Researcher: A lone tyrosine is the only aromatic residue in the binding site on our target, a Rieske domain-containing protein.

The target sequence is: MTWLDICALDDINLLGSRIVAGPKGDIAIFRTSDDEVFALDDRCPHKGGPLSQGLIYGKRVACPLHNWQIELESGEAVAPDVGCAHRHDVKVENGRVLLALKSMAACA

The starting design, a 93-residue minibinder, is: LNLVYMNLKGDNAQMTFEYVDSKDKVDPKILKELRKIAKEILKEFKKLLKENGYSKKDIKRASFFIFAIPDKKEGKTHYFIKVFVPQEPQKIN

The two are predicted to dock like this:
């Protein structure tokens, strides 16, 4: 597993995101109010809305297009909606955000 | 309408405002009024961006979204107005 150094954690605002241009499309890295980081494809499973521009609310992000909520931990849409955004492995080490592009975490 | 988050630093500037309705269903009348308010908030957000040294390009690109999150457990609906500067994807070297 190859970890890419993306940025300092503090380069991502609390309740904010960072968009990374990945090999298979844009990836959104989210920072929650609890200083946890999560990475999902920057594409809502509904109609492809930009999750990076959504509202972080707890450990969920609301898509700005049709207000689907996506669980940041799993990438799964919150019921009654069904679908998922692919999750990527991300971690913080020594204040740096590291992203693993080869990770194929399952939805569900 | 309450300001619940503001960050004017870096390339991910935003402000988020909240309104809580005592109904657990999204009300289109509330959304319509919030859209009017959001346009005014965006004007004020752009003034703040200028005061904080943002480029004319970034200020012109500033936008808003409105979110509605019903919470049946509370019996309430949380509405949000988010104003923000869209960011460009970071390239991987």

How do they meet?

Modeller: The structures and binding effects here all come from prediction, so they are plausible estimates and not measurements. The binder's strands lie across target L14, L15, L55, P64 and that tyrosine, Y57, while its tail runs along target I19 to A21.

Researcher: What do F67->M and K82->Q together do to binding?

Modeller: They are predicted to reduce it. Binder F67, on the third strand, rests against target G54, L55, A62 and P64. Methionine reaches target N67 but loses G54 and P64. On the fourth strand, glutamine gives up the hydrogen bonds from binder K82 to the backbone of target Q53 and G54. Either loss could matter, and neither change is kept.

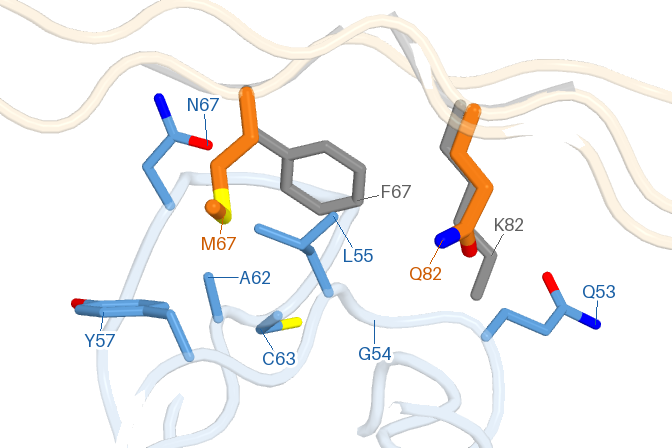
F67->M and K82->Q near target Q53, G54, L55 and A62, with old side chains gray, new ones orange and target residues blue. Dashes in these pictures mark polar contacts in a single prediction; the text follows the consensus of the predictions, so the two can differ.

Researcher: Would the Y5->W variant be preferred over the starting design?

Modeller: No, neither is predicted to bind better. On the binder's first strand, tryptophan does what tyrosine does, lying against target L14 and L15 and hydrogen bonding to the L14 backbone. Tyrosine stays.

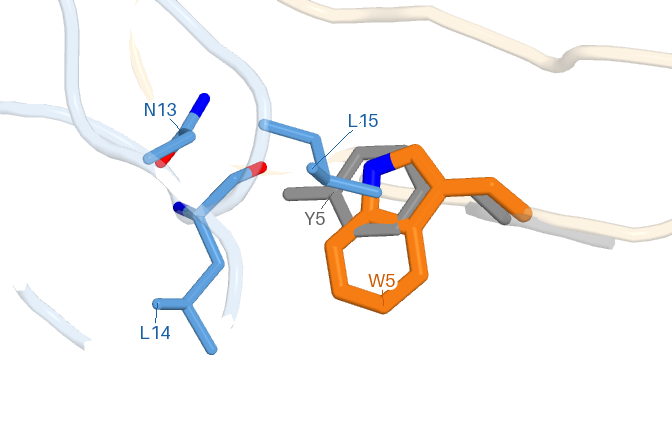
Y5->W beside target N13, L14 and L15.

Researcher: Would Y5->D with F65->I strengthen the grip?

Modeller: No, predicted binding stays roughly where it is. Aspartate loses the hydrogen bond and only grazes target L14 and L15, while isoleucine, on the third strand, preserves contact with target Q53 and P64. This suggests neither ring is essential, though the pair is not adopted.

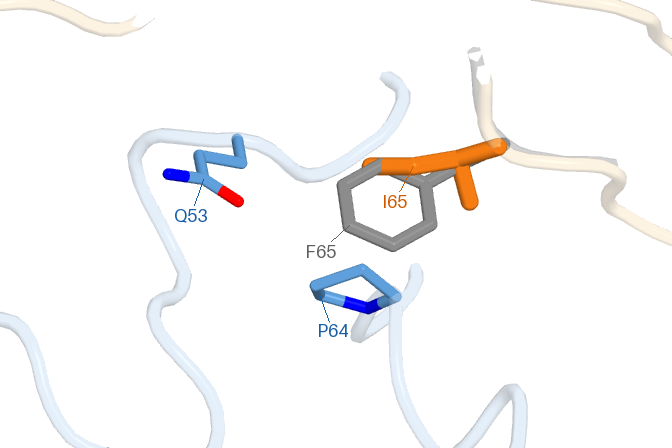
F65->I beside target Q53 and P64.

Researcher: Does the binder do better with F67->H?

Modeller: No, it is predicted to bind worse. Histidine still meets target L55 and A62 and adds a hydrogen bond to N67, but loses G54 and P64. A smaller, more polar ring probably suits this largely nonpolar patch less well, and phenylalanine stays.

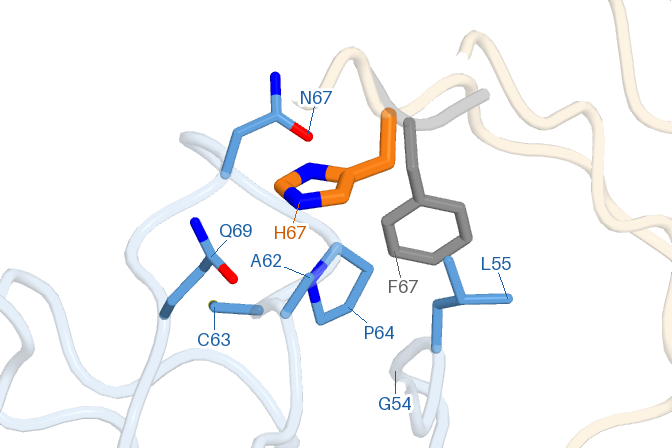
F67->H among target G54, L55, A62, P64 and N67.

Researcher: Is the Q87->V variant a tighter or a looser binder than the start?

Modeller: Neither, its computed affinity is about the same. In the binder's tail, valine keeps contact with target I19 but cannot make glutamine's hydrogen bonds to the backbone of S17 and I19. Binder P89 also loses target A21. Those contacts appear dispensable, but with no gain, glutamine remains.

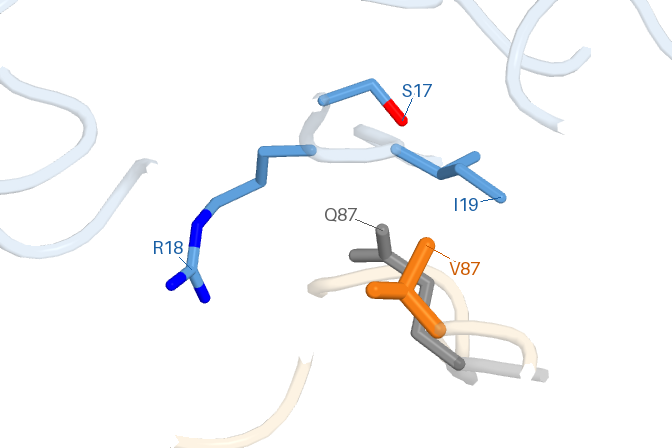
Q87->V beside target S17, R18 and I19.

Researcher: Does the K9->H variant bind less well?

Modeller: No, it is expected to bind just as well. This binder loop lysine only brushes target N13, and histidine finds no lasting contact, so little seems to be at stake. The change is left out.

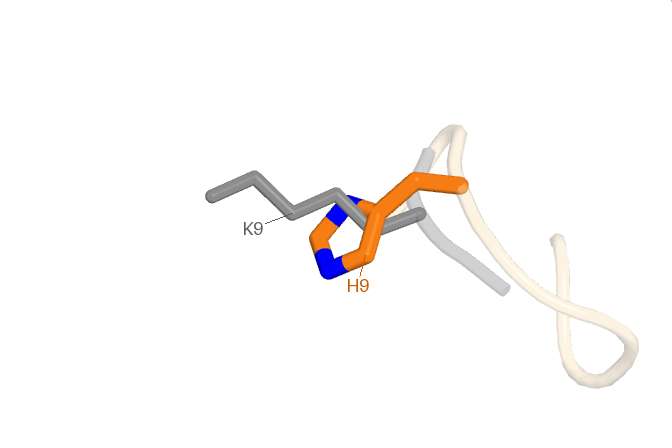
K9->H, with no target residue near enough to draw.

Researcher: What is the consequence of Y5->I with Q90->E?

Modeller: Predicted binding is essentially unaltered. Isoleucine touches target L14 and L15 without tyrosine's hydrogen bond, and binder Q14 gains one to the L15 backbone. In the tail, glutamate trades hydrogen bonds to target R18 and the I6 backbone for a salt bridge with R18. Its backbone still pairs with target I19 and A21. Neither change is kept.

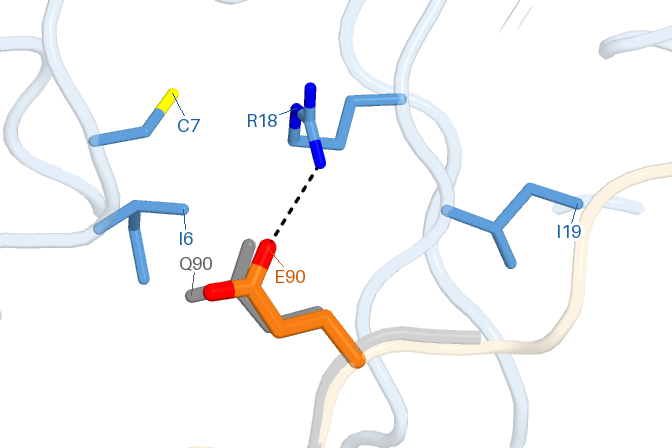
Q90->E near target I6, R18 and I19.

Researcher: Would the F67->D variant be preferred for engaging the target?

Modeller: No, the starting design is predicted to bind far better and stays. The variant cannot be placed reliably on the target, so there are no new contacts to read. Presumably a short, charged side chain is a poor substitute for a ring covering target L55, A62 and P64, since burying a charge costs its favorable contact with water.

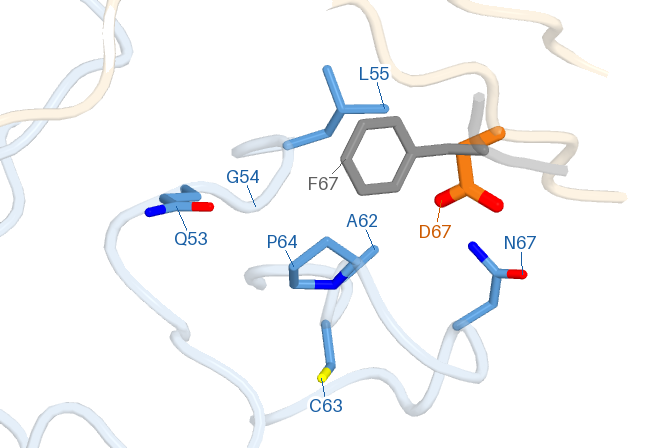
F67->D with target G54, L55, A62 and P64.

Researcher: Would E88->T strengthen the binder's hold?

Modeller: No, modelled binding hardly moves. Either side chain at this tail position only skims target I19, which may be why removing the charge matters so little. The start remains the best design so far.

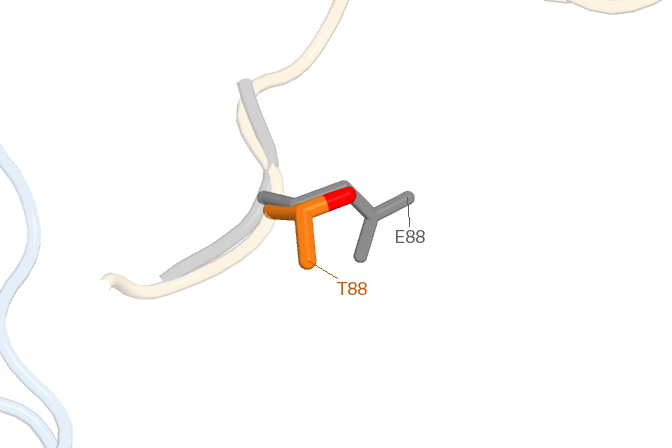
E88->T, with no target residue close enough to show.

Researcher: Is binding better with T16->I and S63->R?

Modeller: Yes, it is predicted to be better. On the second strand, threonine scarcely reaches target L55, whereas the larger, nonpolar isoleucine settles against both L15 and L55. On the third strand, arginine brushes target Q53, where serine has no steady partner. Binder N12 also gains contact with target N13, and binder Q14 hydrogen bonds to the backbone of target L14 and L15. Hydrophobic contact is a plausible cause, but the changes are not separated. Both are carried forward.

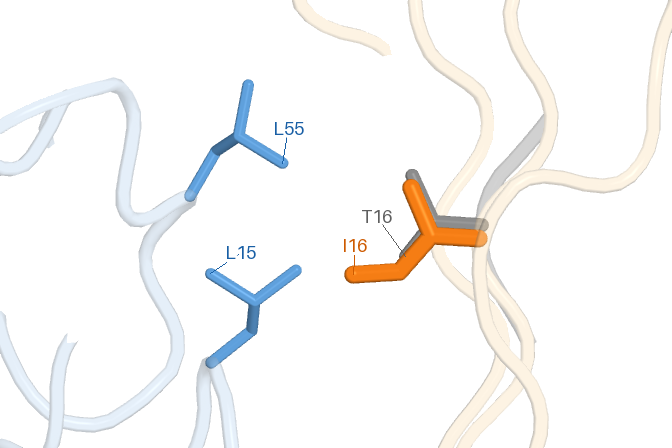
T16->I beside target L15 and L55.

Researcher: Against that new best, is a variant with A68->E and Q90->M tighter or looser?

Modeller: Neither, the predicted affinity is comparable. Glutamate, on the third strand, keeps alanine's backbone hydrogen bond to target N67 and adds one from its side chain. Methionine replaces glutamine's side-chain hydrogen bonds with nonpolar contact to target I6 and V20, while the backbone pairing holds. Binder N12 stops resting on target N13. The trades may balance, and neither change is adopted.

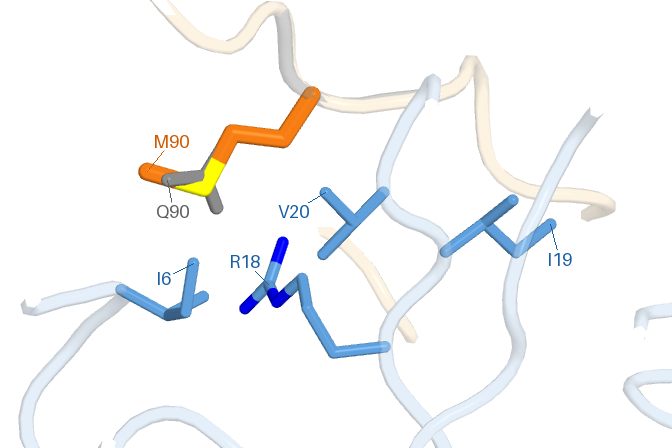
Q90->M among target I6, R18, I19 and V20.

Researcher: Does the variant with Y5->M and Q14->W bind less well than the best design so far?

Modeller: Yes, less well in the prediction. Methionine keeps target L15 but loses L14. Tryptophan, on the second strand, leans on target N13 and L15 without glutamine's hydrogen bonds to the L14 and L15 backbone, and binder I16 loses target L15. That backbone may prefer a compact polar partner, though either change could be responsible. Both are dropped.

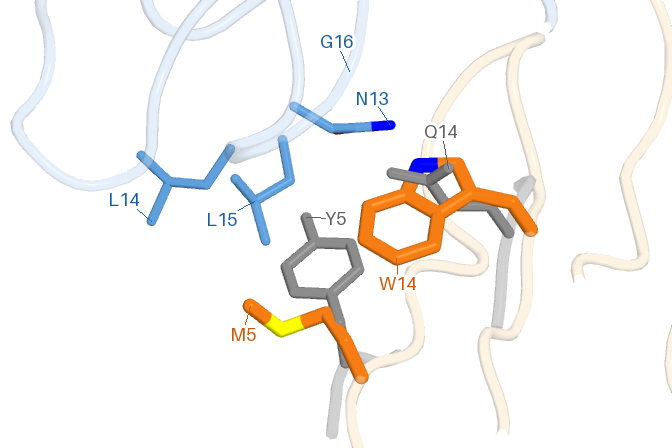
Q14->W and Y5->M beside target N13, L14 and L15.

Researcher: How would you sum up the effect of A68->P?

Modeller: Binding is predicted to be enhanced. Proline retains the backbone hydrogen bond to target N67 and also rests its ring against that residue. It restricts backbone motion too, which might steady neighboring binder F67 and I69. The change is carried forward.

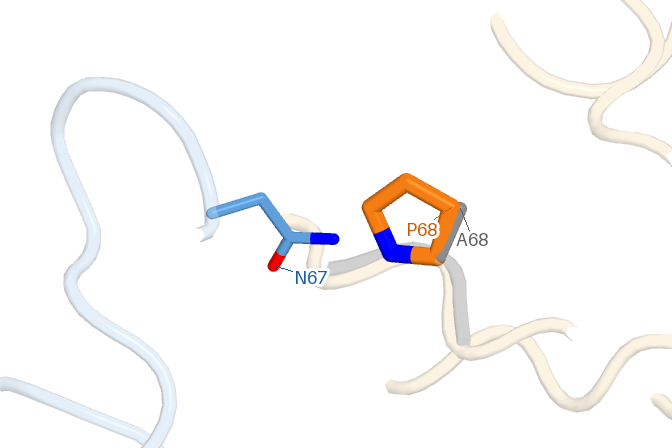
A68->P beside target N67.

Researcher: Would F67->Q with Q90->W be preferred over that design?

Modeller: No, the best design so far is expected to bind far better and is retained. Glutamine at 67 hydrogen bonds to target N67 but loses G54 and P64, as histidine does. Tryptophan lies against target R18 and keeps the backbone pairing, without the old side-chain hydrogen bonds. Binder N12, Q14 and I16 also lose contacts, while binder F65 and P86 gain some. Earlier variants make position 67 the likelier cause, but tryptophan may contribute.

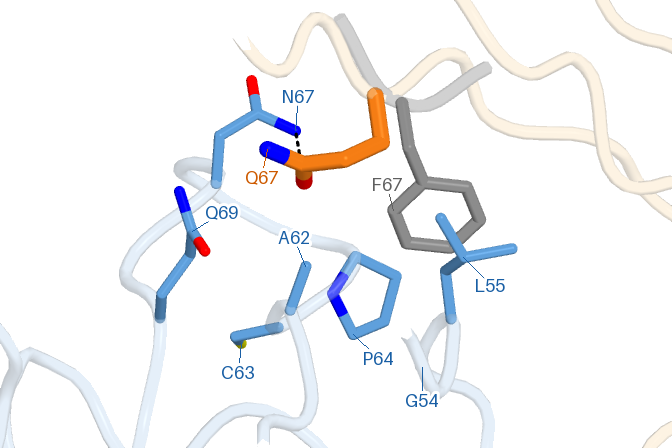
F67->Q among target G54, L55, A62, P64 and N67.

Researcher: Would F67->M alone strengthen the grip?

Modeller: No, it weakens the predicted grip. Methionine again reaches target L55, A62 and N67 while missing G54 and P64. Binder F65 picks up target G54 and L55, but binder P68 loses its hold on target N67. Being hydrophobic is apparently not enough, and the broad, flat ring probably matters. Phenylalanine stays.

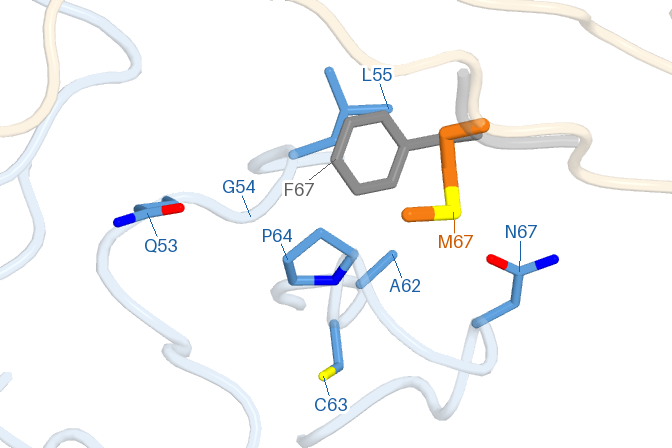
F67->M among target G54, L55, A62, P64 and N67.

Researcher: Does the design bind better with P68->T?

Modeller: No, about the same by prediction. Threonine keeps the backbone hydrogen bond to target N67 and replaces proline's ring contact with a side-chain hydrogen bond. Binder N12, Q14 and I16 lose contacts, while binder Q87 gains target I19. Proline stays, but its rigidity does not seem to be required.

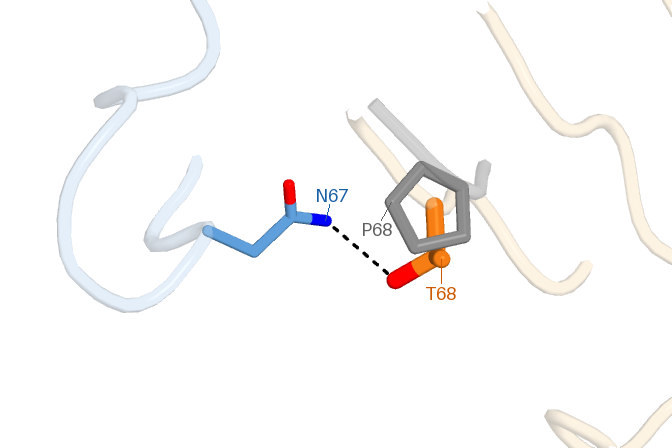
P68->T beside target N67.

Researcher: Is the Y5->Q variant tighter or looser than the best design so far?

Modeller: It is predicted to be much tighter. In this background, tyrosine touches target N13, L14 and L15 without its original hydrogen bond, and glutamine touches only L14. Binder Q14, I69 and Q87 gain contact with target N13, L55 and I19 respectively. Meanwhile, binder Q14 loses its hydrogen bond to target L14, and binder I16 loses target L15. These mixed shifts do not explain so large a gain. The change is carried forward.

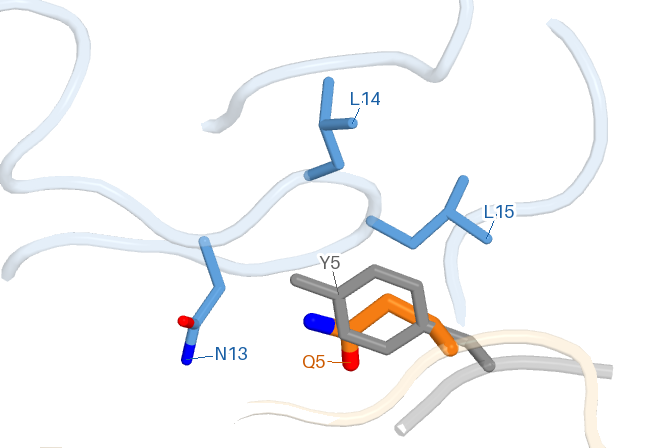
Y5->Q beside target N13, L14 and L15.

Researcher: Does the variant with E88->R and K91->I bind less well than that?

Modeller: No, it is modelled to bind just as well. Before and after, these tail positions only graze target I19 and A21 respectively. Binder Q14 regains its hydrogen bond to the target L14 backbone, with no evident benefit. Neither change is kept.

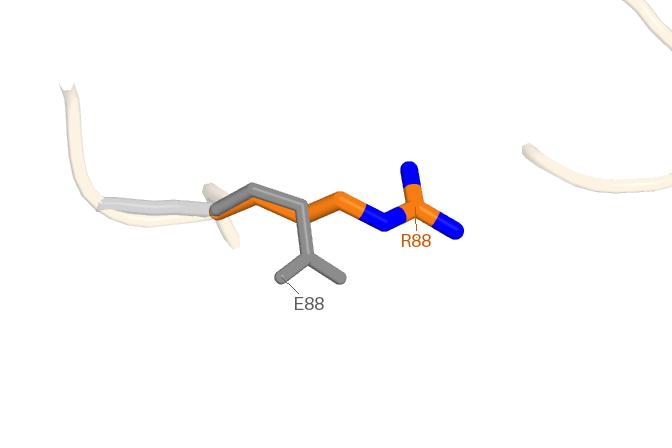
E88->R, with no target residue within drawing range.

Researcher: Which design is best overall?

Modeller: The one carrying Y5->Q, T16->I, S63->R and A68->P, which is predicted to bind far better than the start.

Its sequence is: LNLVQMNLKGDNAQMIFEYVDSKDKVDPKILKELRKIAKEILKEFKKLLKENGYSKKDIKRARFFIFPIPDKKEGKTHYFIKVFVPQEPQKIN

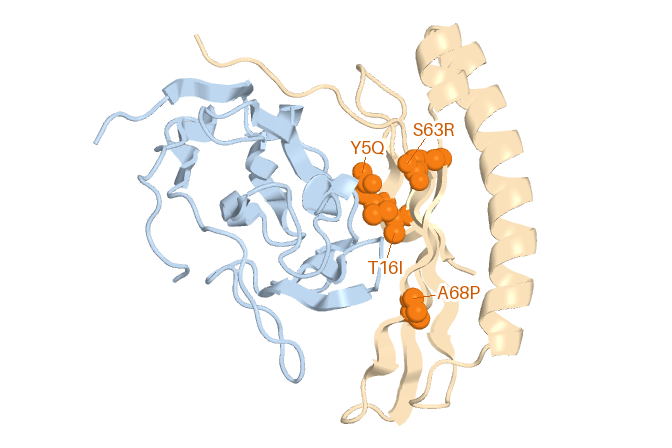
The whole final complex, with the target pale blue, the binder pale orange and side chains that differ from the start as orange spheres.

Researcher: What does this target want from a binder?

Modeller: The predictions most consistently favor phenylalanine at binder position 67, covering target G54, L55, A62 and P64. Around it, binder I69 and F80 meet target L55 and Y57, and binder K82 hydrogen bonds to the target backbone, though no variant isolates their value. The predictions also favor isoleucine at 16 together with arginine at 63, and proline or threonine at 68, facing target N67. Glutamine is strongly favored over tyrosine at 5 with the other retained changes present.

The binder's tail pairs with target I19 and A21 through the backbone of position 90, flanked by nonpolar P89 and I92. Its side chains at 87, 88 and 91 appear tolerant, and glutamate or methionine at 90 is accepted in paired changes.

The predictions argue against combining methionine at 5 with tryptophan at 14 and, above all, against a flexible, polar or charged replacement for the ring at 67.